# Tuning an antibody Fv against a fungal CENP-V/GFA domain protein

The target, a CENP-V/GFA domain-containing protein from Aspergillaceae: MSFFPTPTSERSTHQGSCHCGAVRFHFSLSPPLSEYPVVNCNCSICSKNGYLLVYPSLKDFTLESGDETIRTHQFGRHQAKHEFCGTCGSSCFIRLVGEDAPSIVAVNVRLLEECDLDKLNYKKVDGRSF

The starting antibody Fv: VH: DVQLQESGPSLVKPSQTLSLTCSVTGDTKNIYALSWIRKFPGNRLEYMGYVDYNGGTLYNPSLKSRISITRDTSKNQYYLDLNSVTTEDTATYYCANENFNYWGQGTLVTVSA VL: DIVLTQSPATLSVTPGNSVSLSCRASQSVNKFVHWYQQKSHESPRLLIKYTKHRDSGIPSRFSGSGSGTDFTLSINSVETEDFGMYFCQQEGYDLPTFGGGTKLEIK

The site is mostly loops, including the target's N-terminal stretch and the regions around Glu35 and Pro102, plus a strand from Tyr122 to Val125. Antibody residues are marked VH or VL and numbered sequentially along each chain; unmarked residues are the target's. Each design modifies the parent sequence, the best one so far. All structures and binding outcomes here come from computation, not measurement.

## 1. VH position 99

Is complex formation favoured by aspartate in place of VH Asn99, a CDR-H3 residue that only grazes Phe4, Pro5 and Thr6?

It is predicted to be disfavoured, so the parent sequence stays. The aspartate rests against Thr6 and hydrogen-bonds to it, but burying a charge beside this uncharged stretch may cost more than the bond repays.

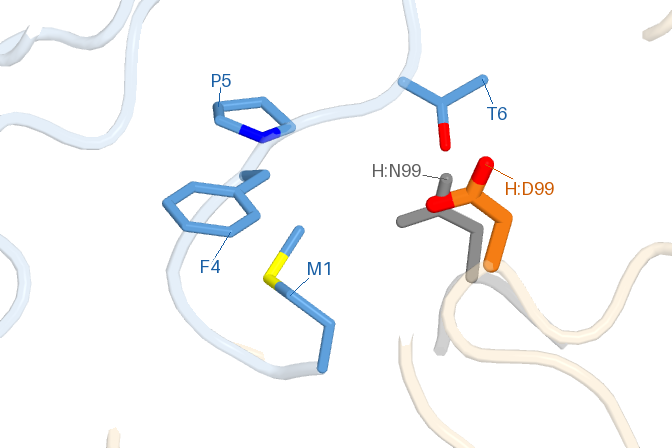
Aspartate in place of VH Asn99 near Phe4, Pro5 and Thr6, with the old side chain gray, the new one orange and the target blue. In every panel, a dashed line is a polar contact in that particular model; the description keeps to bonds found in a majority of the models.

## 2. VH position 30 and VL position 52

What happens to affinity with lysine in place of VH Asn30 and arginine in place of VL Lys52? The asparagine has no steady target contact, while VL Lys52, in CDR-L2, forms a salt bridge with Glu35.

Predicted affinity rises, and this design becomes the parent sequence. VL Arg52 bridges both Glu10 and Glu35, and VL His53 now also leans on Glu35, while VH Lys30 makes no lasting contact. Arginine's broad charged group plausibly suits the paired carboxylates, though neither substitution is tested alone.

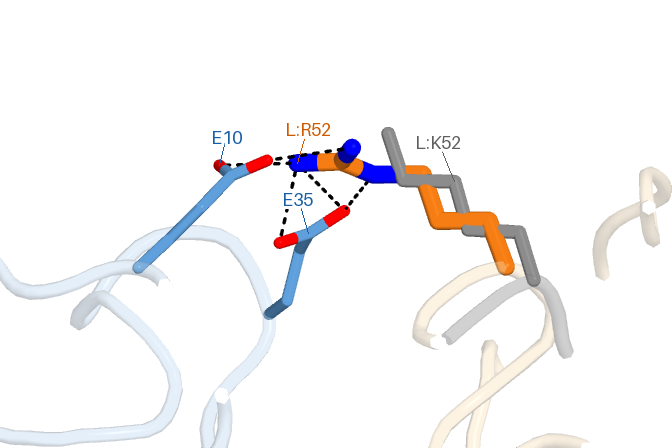
Arginine in place of VL Lys52, with Glu10 and Glu35.

## 3. VL position 92

Would you expect alanine in place of VL Gly92, which just brushes Lys123 and Lys124 from CDR-L3, to destabilise the complex?

No, modelled stability stays about the same, and glycine is kept. Alanine's contact is equally faint, so its methyl group seems to find nothing to fill.

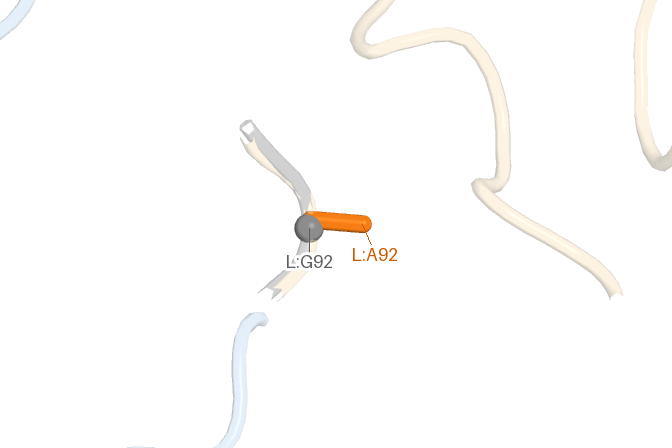
Alanine in place of VL Gly92, with no target residue near enough to be drawn.

## 4. VH position 99 and VL position 53

How would you describe the impact of glutamine in place of both VH Asn99 and VL His53? In the current parent, the asparagine hydrogen-bonds to Thr6. The histidine lies against Thr8, Glu10 and Glu35, hydrogen-bonding to the last.

Strongly negative for predicted binding, so neither is kept. VH Gln99 still touches Thr6 and bonds to the Phe4 backbone, but VL Gln53 scarcely reaches the target, and VL Lys49 loses its bond to the Pro7 backbone. Losing the ring's fit against the acidic patch is a likely cause, although the longer VH side chain may contribute.

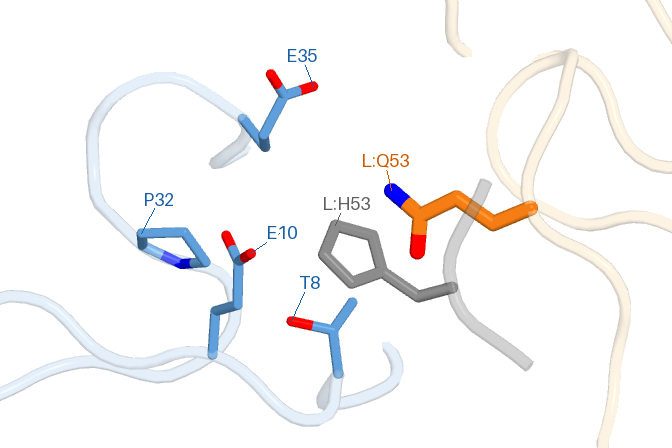
Glutamine in place of VL His53, with Thr8, Glu10, Pro32 and Glu35.

## 5. VL position 32

Does leucine in place of VL Phe32 favour complex formation? This CDR-L1 ring sits against Tyr36, Pro37 and Asn121.

The model says it does, and the design becomes the new parent sequence. Leucine keeps Pro37 and Asn121 and trades Tyr36 for Lys123. VL Lys31 gains a salt bridge with Glu35 and VH Ala33 meets Phe3, while VH Arg71 loses its bridge to Asp100. The smaller hydrophobic side chain may let the whole Fv settle more comfortably.

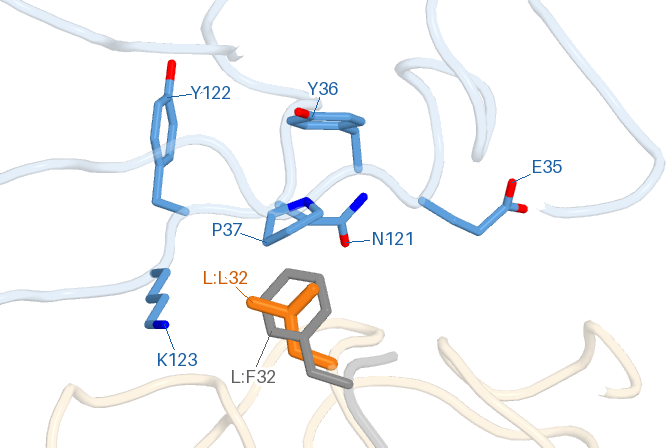
Leucine in place of VL Phe32, with Tyr36, Pro37, Asn121 and Lys123.

## 6. VH position 58

What does tyrosine in place of VH Leu58, the CDR-H2 residue resting on Phe130, do to affinity?

It leaves predicted affinity essentially unchanged, so leucine stays. Tyrosine also rests on Phe130, and an aromatic partner apparently offers nothing extra.

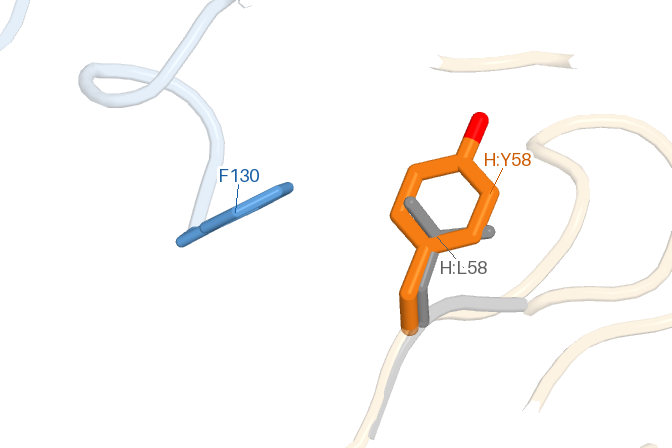
Tyrosine in place of VH Leu58, with Phe130.

## 7. VH position 99 and VL position 91

Would valine in place of VH Asn99, with glutamine in place of VL Glu91, destabilise the complex? The asparagine now bonds to the Phe4 backbone and contacts Pro5 and Thr6. The glutamate, in CDR-L3, forms a salt bridge with Lys123.

Yes, the modelled complex is greatly destabilised, and both are dropped. Valine keeps Pro5 and Thr6 but has no side-chain group for hydrogen bonding, and neutral glutamine hardly meets Lys123. VH Ala33 and VH Glu98 also leave Phe3. Either lost polar interaction could be responsible, or both.

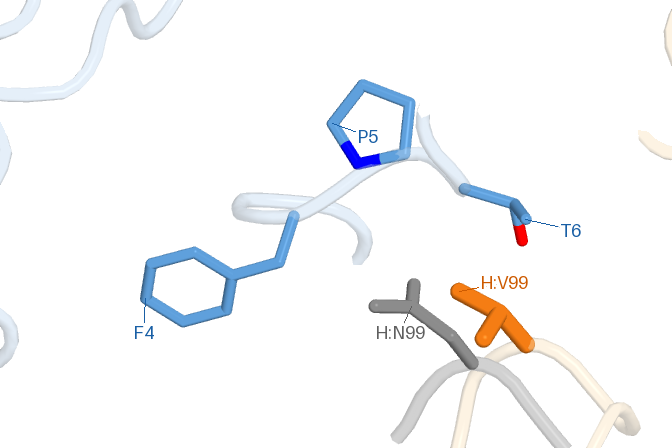
Valine in place of VH Asn99, with Phe4, Pro5 and Thr6.

## 8. VL position 30

How is binding affected by tryptophan in place of VL Asn30, which touches Asn121 and hydrogen-bonds to the Tyr122 backbone from CDR-L1?

The predicted effect is strongly negative, and asparagine remains. Tryptophan lies against both residues without making the bond. VL Lys31 loses contact with Asn121, and VH Tyr53 with Asp100, which suggests the bulky ring nudges the Fv out of position.

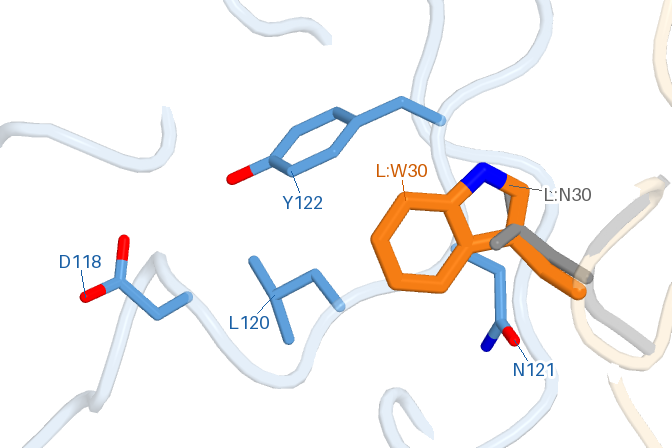
Tryptophan in place of VL Asn30, with Asp118, Leu120, Asn121 and Tyr122.

## 9. VL position 94

Is the complex favoured or disfavoured by glutamate in place of VL Asp94? This CDR-L3 residue contacts Val125, hydrogen-bonds to the Asp126 backbone and pairs backbone to backbone with Lys124.

Neither, in the prediction, so the parent sequence stands. Glutamate preserves all these interactions, and the extra length seems easily accommodated.

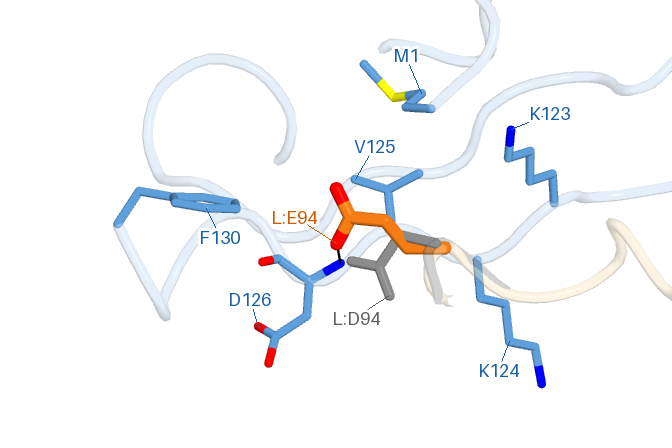
Glutamate in place of VL Asp94, with Lys124, Val125 and Asp126.

## 10. VH position 53

What becomes of affinity with phenylalanine in place of VH Tyr53, whose ring lies along Asp100, Ala101 and Pro102 from CDR-H2?

Computed affinity holds about level, and tyrosine is retained. Phenylalanine covers the same residues, implying that the hydroxyl adds little.

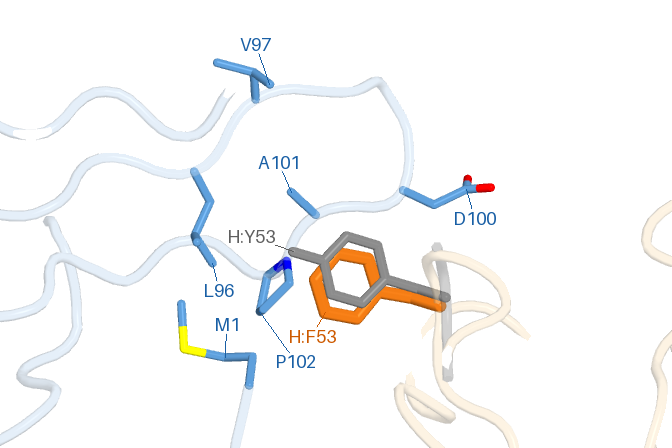
Phenylalanine in place of VH Tyr53, with Asp100, Ala101 and Pro102.

## 11. VL position 91

Would you expect histidine in place of VL Glu91, the salt-bridge partner of Lys123, to destabilise the complex?

Yes, it is predicted to, and glutamate stays. Histidine makes only glancing contact with Lys123, and VH Ala33 and VH Glu98 again leave Phe3. New contacts from VL Lys49 and VL Tyr50 to Thr6 do not compensate. Together with design 7, this suggests Lys123 wants a negative partner.

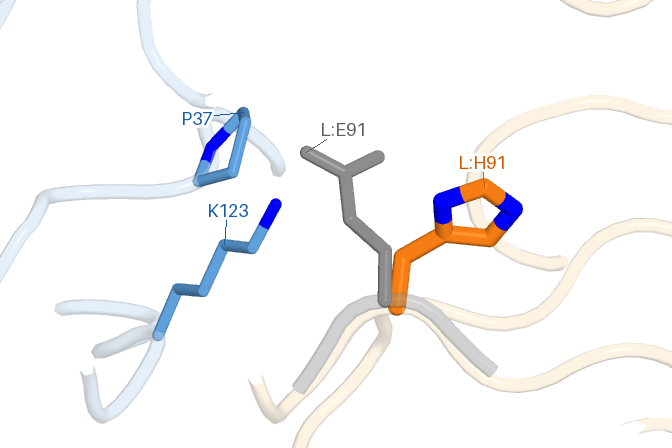
Histidine in place of VL Glu91, with Pro37 and Lys123.

## 12. VH position 50

What is the impact of aspartate in place of VH Tyr50, a CDR-H2 residue that bonds to the Met1 backbone and leans on Phe3?

Most likely negligible for modelled binding, and it is not carried forward. Aspartate gives up both interactions and merely skims Met1, while VH Asn54 picks up His78. The target's very tip may be too mobile to offer much grip.

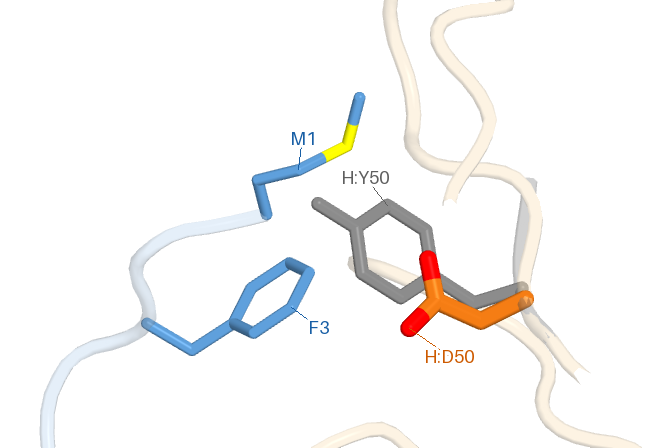
Aspartate in place of VH Tyr50, with Met1 and Phe3.

## 13. VL positions 93 and 94

Is complex formation favoured by threonine in place of VL Tyr93 and glutamate in place of VL Asp94? The tyrosine lies against Lys124, and the aspartate engages Lys124 through Asp126.

It is predicted to be largely unaffected, so the parent sequence continues. Threonine hardly contacts the target and the Asp126 bond disappears, but VL Glu94 keeps Val125 and the backbone pairing with Lys124. That pairing may matter more than either side chain.

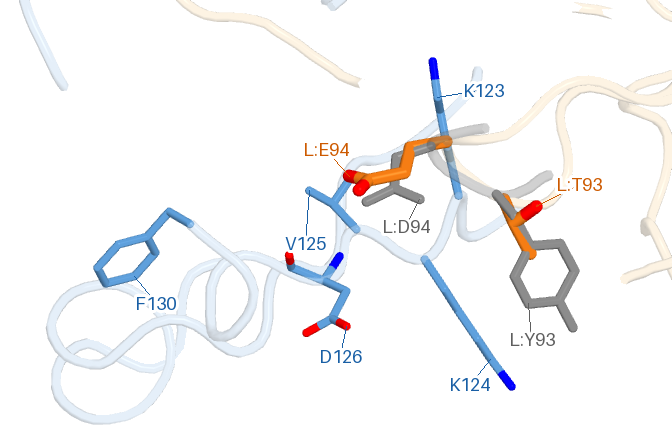
Threonine in place of VL Tyr93 and glutamate in place of VL Asp94, with Lys123 through Asp126.

## 14. VL positions 30 and 93

What do serine in place of VL Asn30 and tryptophan in place of VL Tyr93 do to affinity? The old residues bond to the Tyr122 backbone and touch Lys124, respectively.

They leave predicted affinity about where it was, and neither is adopted. Tryptophan keeps Lys124, while serine contacts Asn121 but loses the Tyr122 bond. The bridge from VL Lys31 to Glu35 also goes. Unless the substitutions offset each other, design 8 probably suffers more from bulk than from its missing bond.

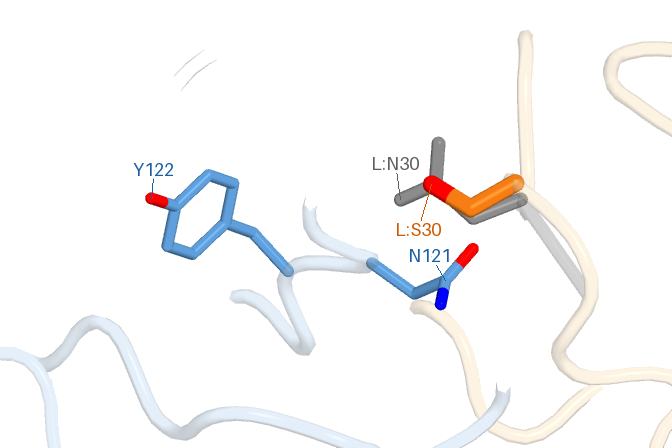
Serine in place of VL Asn30, with Asn121 and Tyr122.

## 15. VH position 58

Would phenylalanine in place of VH Leu58, which contacts Phe130, destabilise the complex?

No, computed stability is much the same, and leucine remains. Phenylalanine holds no steady target contact, while VH Lys29 gains a salt bridge with Asp100. Along with design 6, this suggests the Phe130 contact is peripheral.

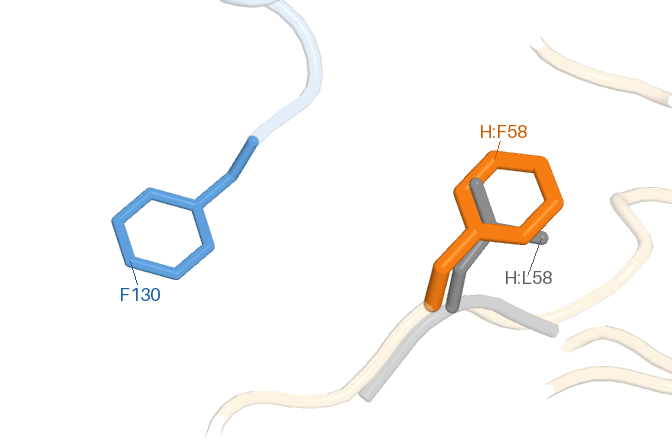
Phenylalanine in place of VH Leu58, with Phe130.

## 16. VL positions 30 and 50

How would you describe the impact of histidine in place of VL Asn30 and leucine in place of VL Tyr50? The asparagine engages Asn121 and Tyr122, and the CDR-L2 tyrosine spans Pro5, Pro31 and Pro37.

Negative for predicted binding, so the parent sequence stays. Histidine touches both residues without the hydrogen bond, leucine no longer reaches Pro5, and VL Lys31 leaves Glu35. A ring at VL position 30, poorer coverage of the prolines, or both could explain it.

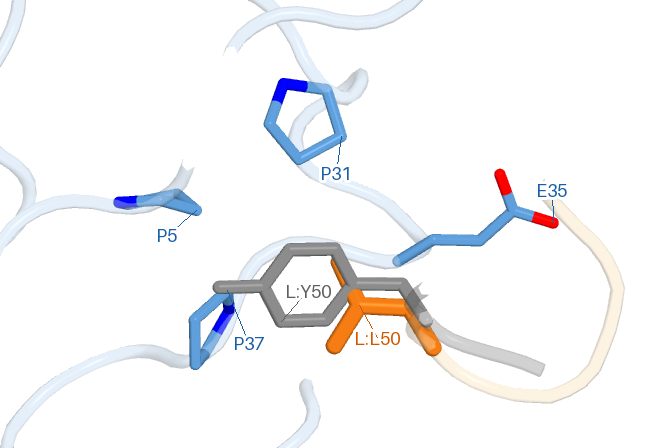
Leucine in place of VL Tyr50, with Pro5, Pro31, Glu35 and Pro37.

## What this target wants

Design 5 is the best overall, carrying VH Lys30, VL Leu32 and VL Arg52. It is predicted to bind far better than the starting Fv, with a confidently modelled interface.

Its sequence: VH: DVQLQESGPSLVKPSQTLSLTCSVTGDTKKIYALSWIRKFPGNRLEYMGYVDYNGGTLYNPSLKSRISITRDTSKNQYYLDLNSVTTEDTATYYCANENFNYWGQGTLVTVSA VL: DIVLTQSPATLSVTPGNSVSLSCRASQSVNKLVHWYQQKSHESPRLLIKYTRHRDSGIPSRFSGSGSGTDFTLSINSVETEDFGMYFCQQEGYDLPTFGGGTKLEIK

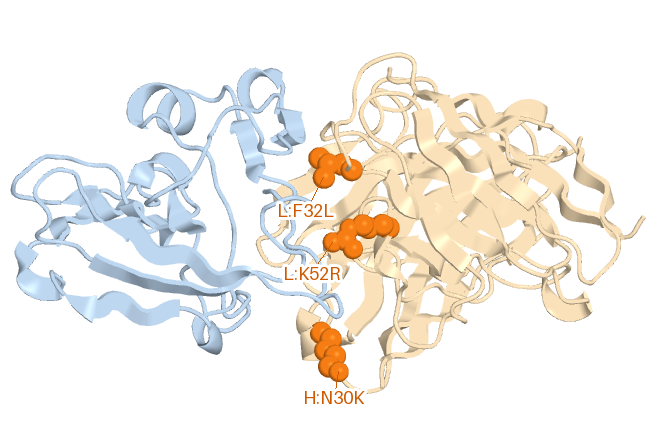
The final complex, with the target pale blue, the Fv pale orange and the side chains that differ from the start as orange spheres.

The predictions favour charge matching through VL: glutamate at position 91 for Lys123 and, on the evidence of paired substitutions, arginine at 52 and histidine at 53 for Glu10 and Glu35. They prefer leucine to phenylalanine at VL position 32, beside Pro37, and a small polar residue at VL position 30. Asparagine is the best option tried at VH position 99, facing Phe4 to Thr6, and tyrosine is the safer choice for the prolines at VL position 50.

VH positions 50, 53 and 58 and VL positions 92 to 94 tolerate the substitutions tried without gaining from them. The predictions argue against bulky rings at VL position 30, a negative charge at VH position 99, and removing the carboxylate that meets Lys123.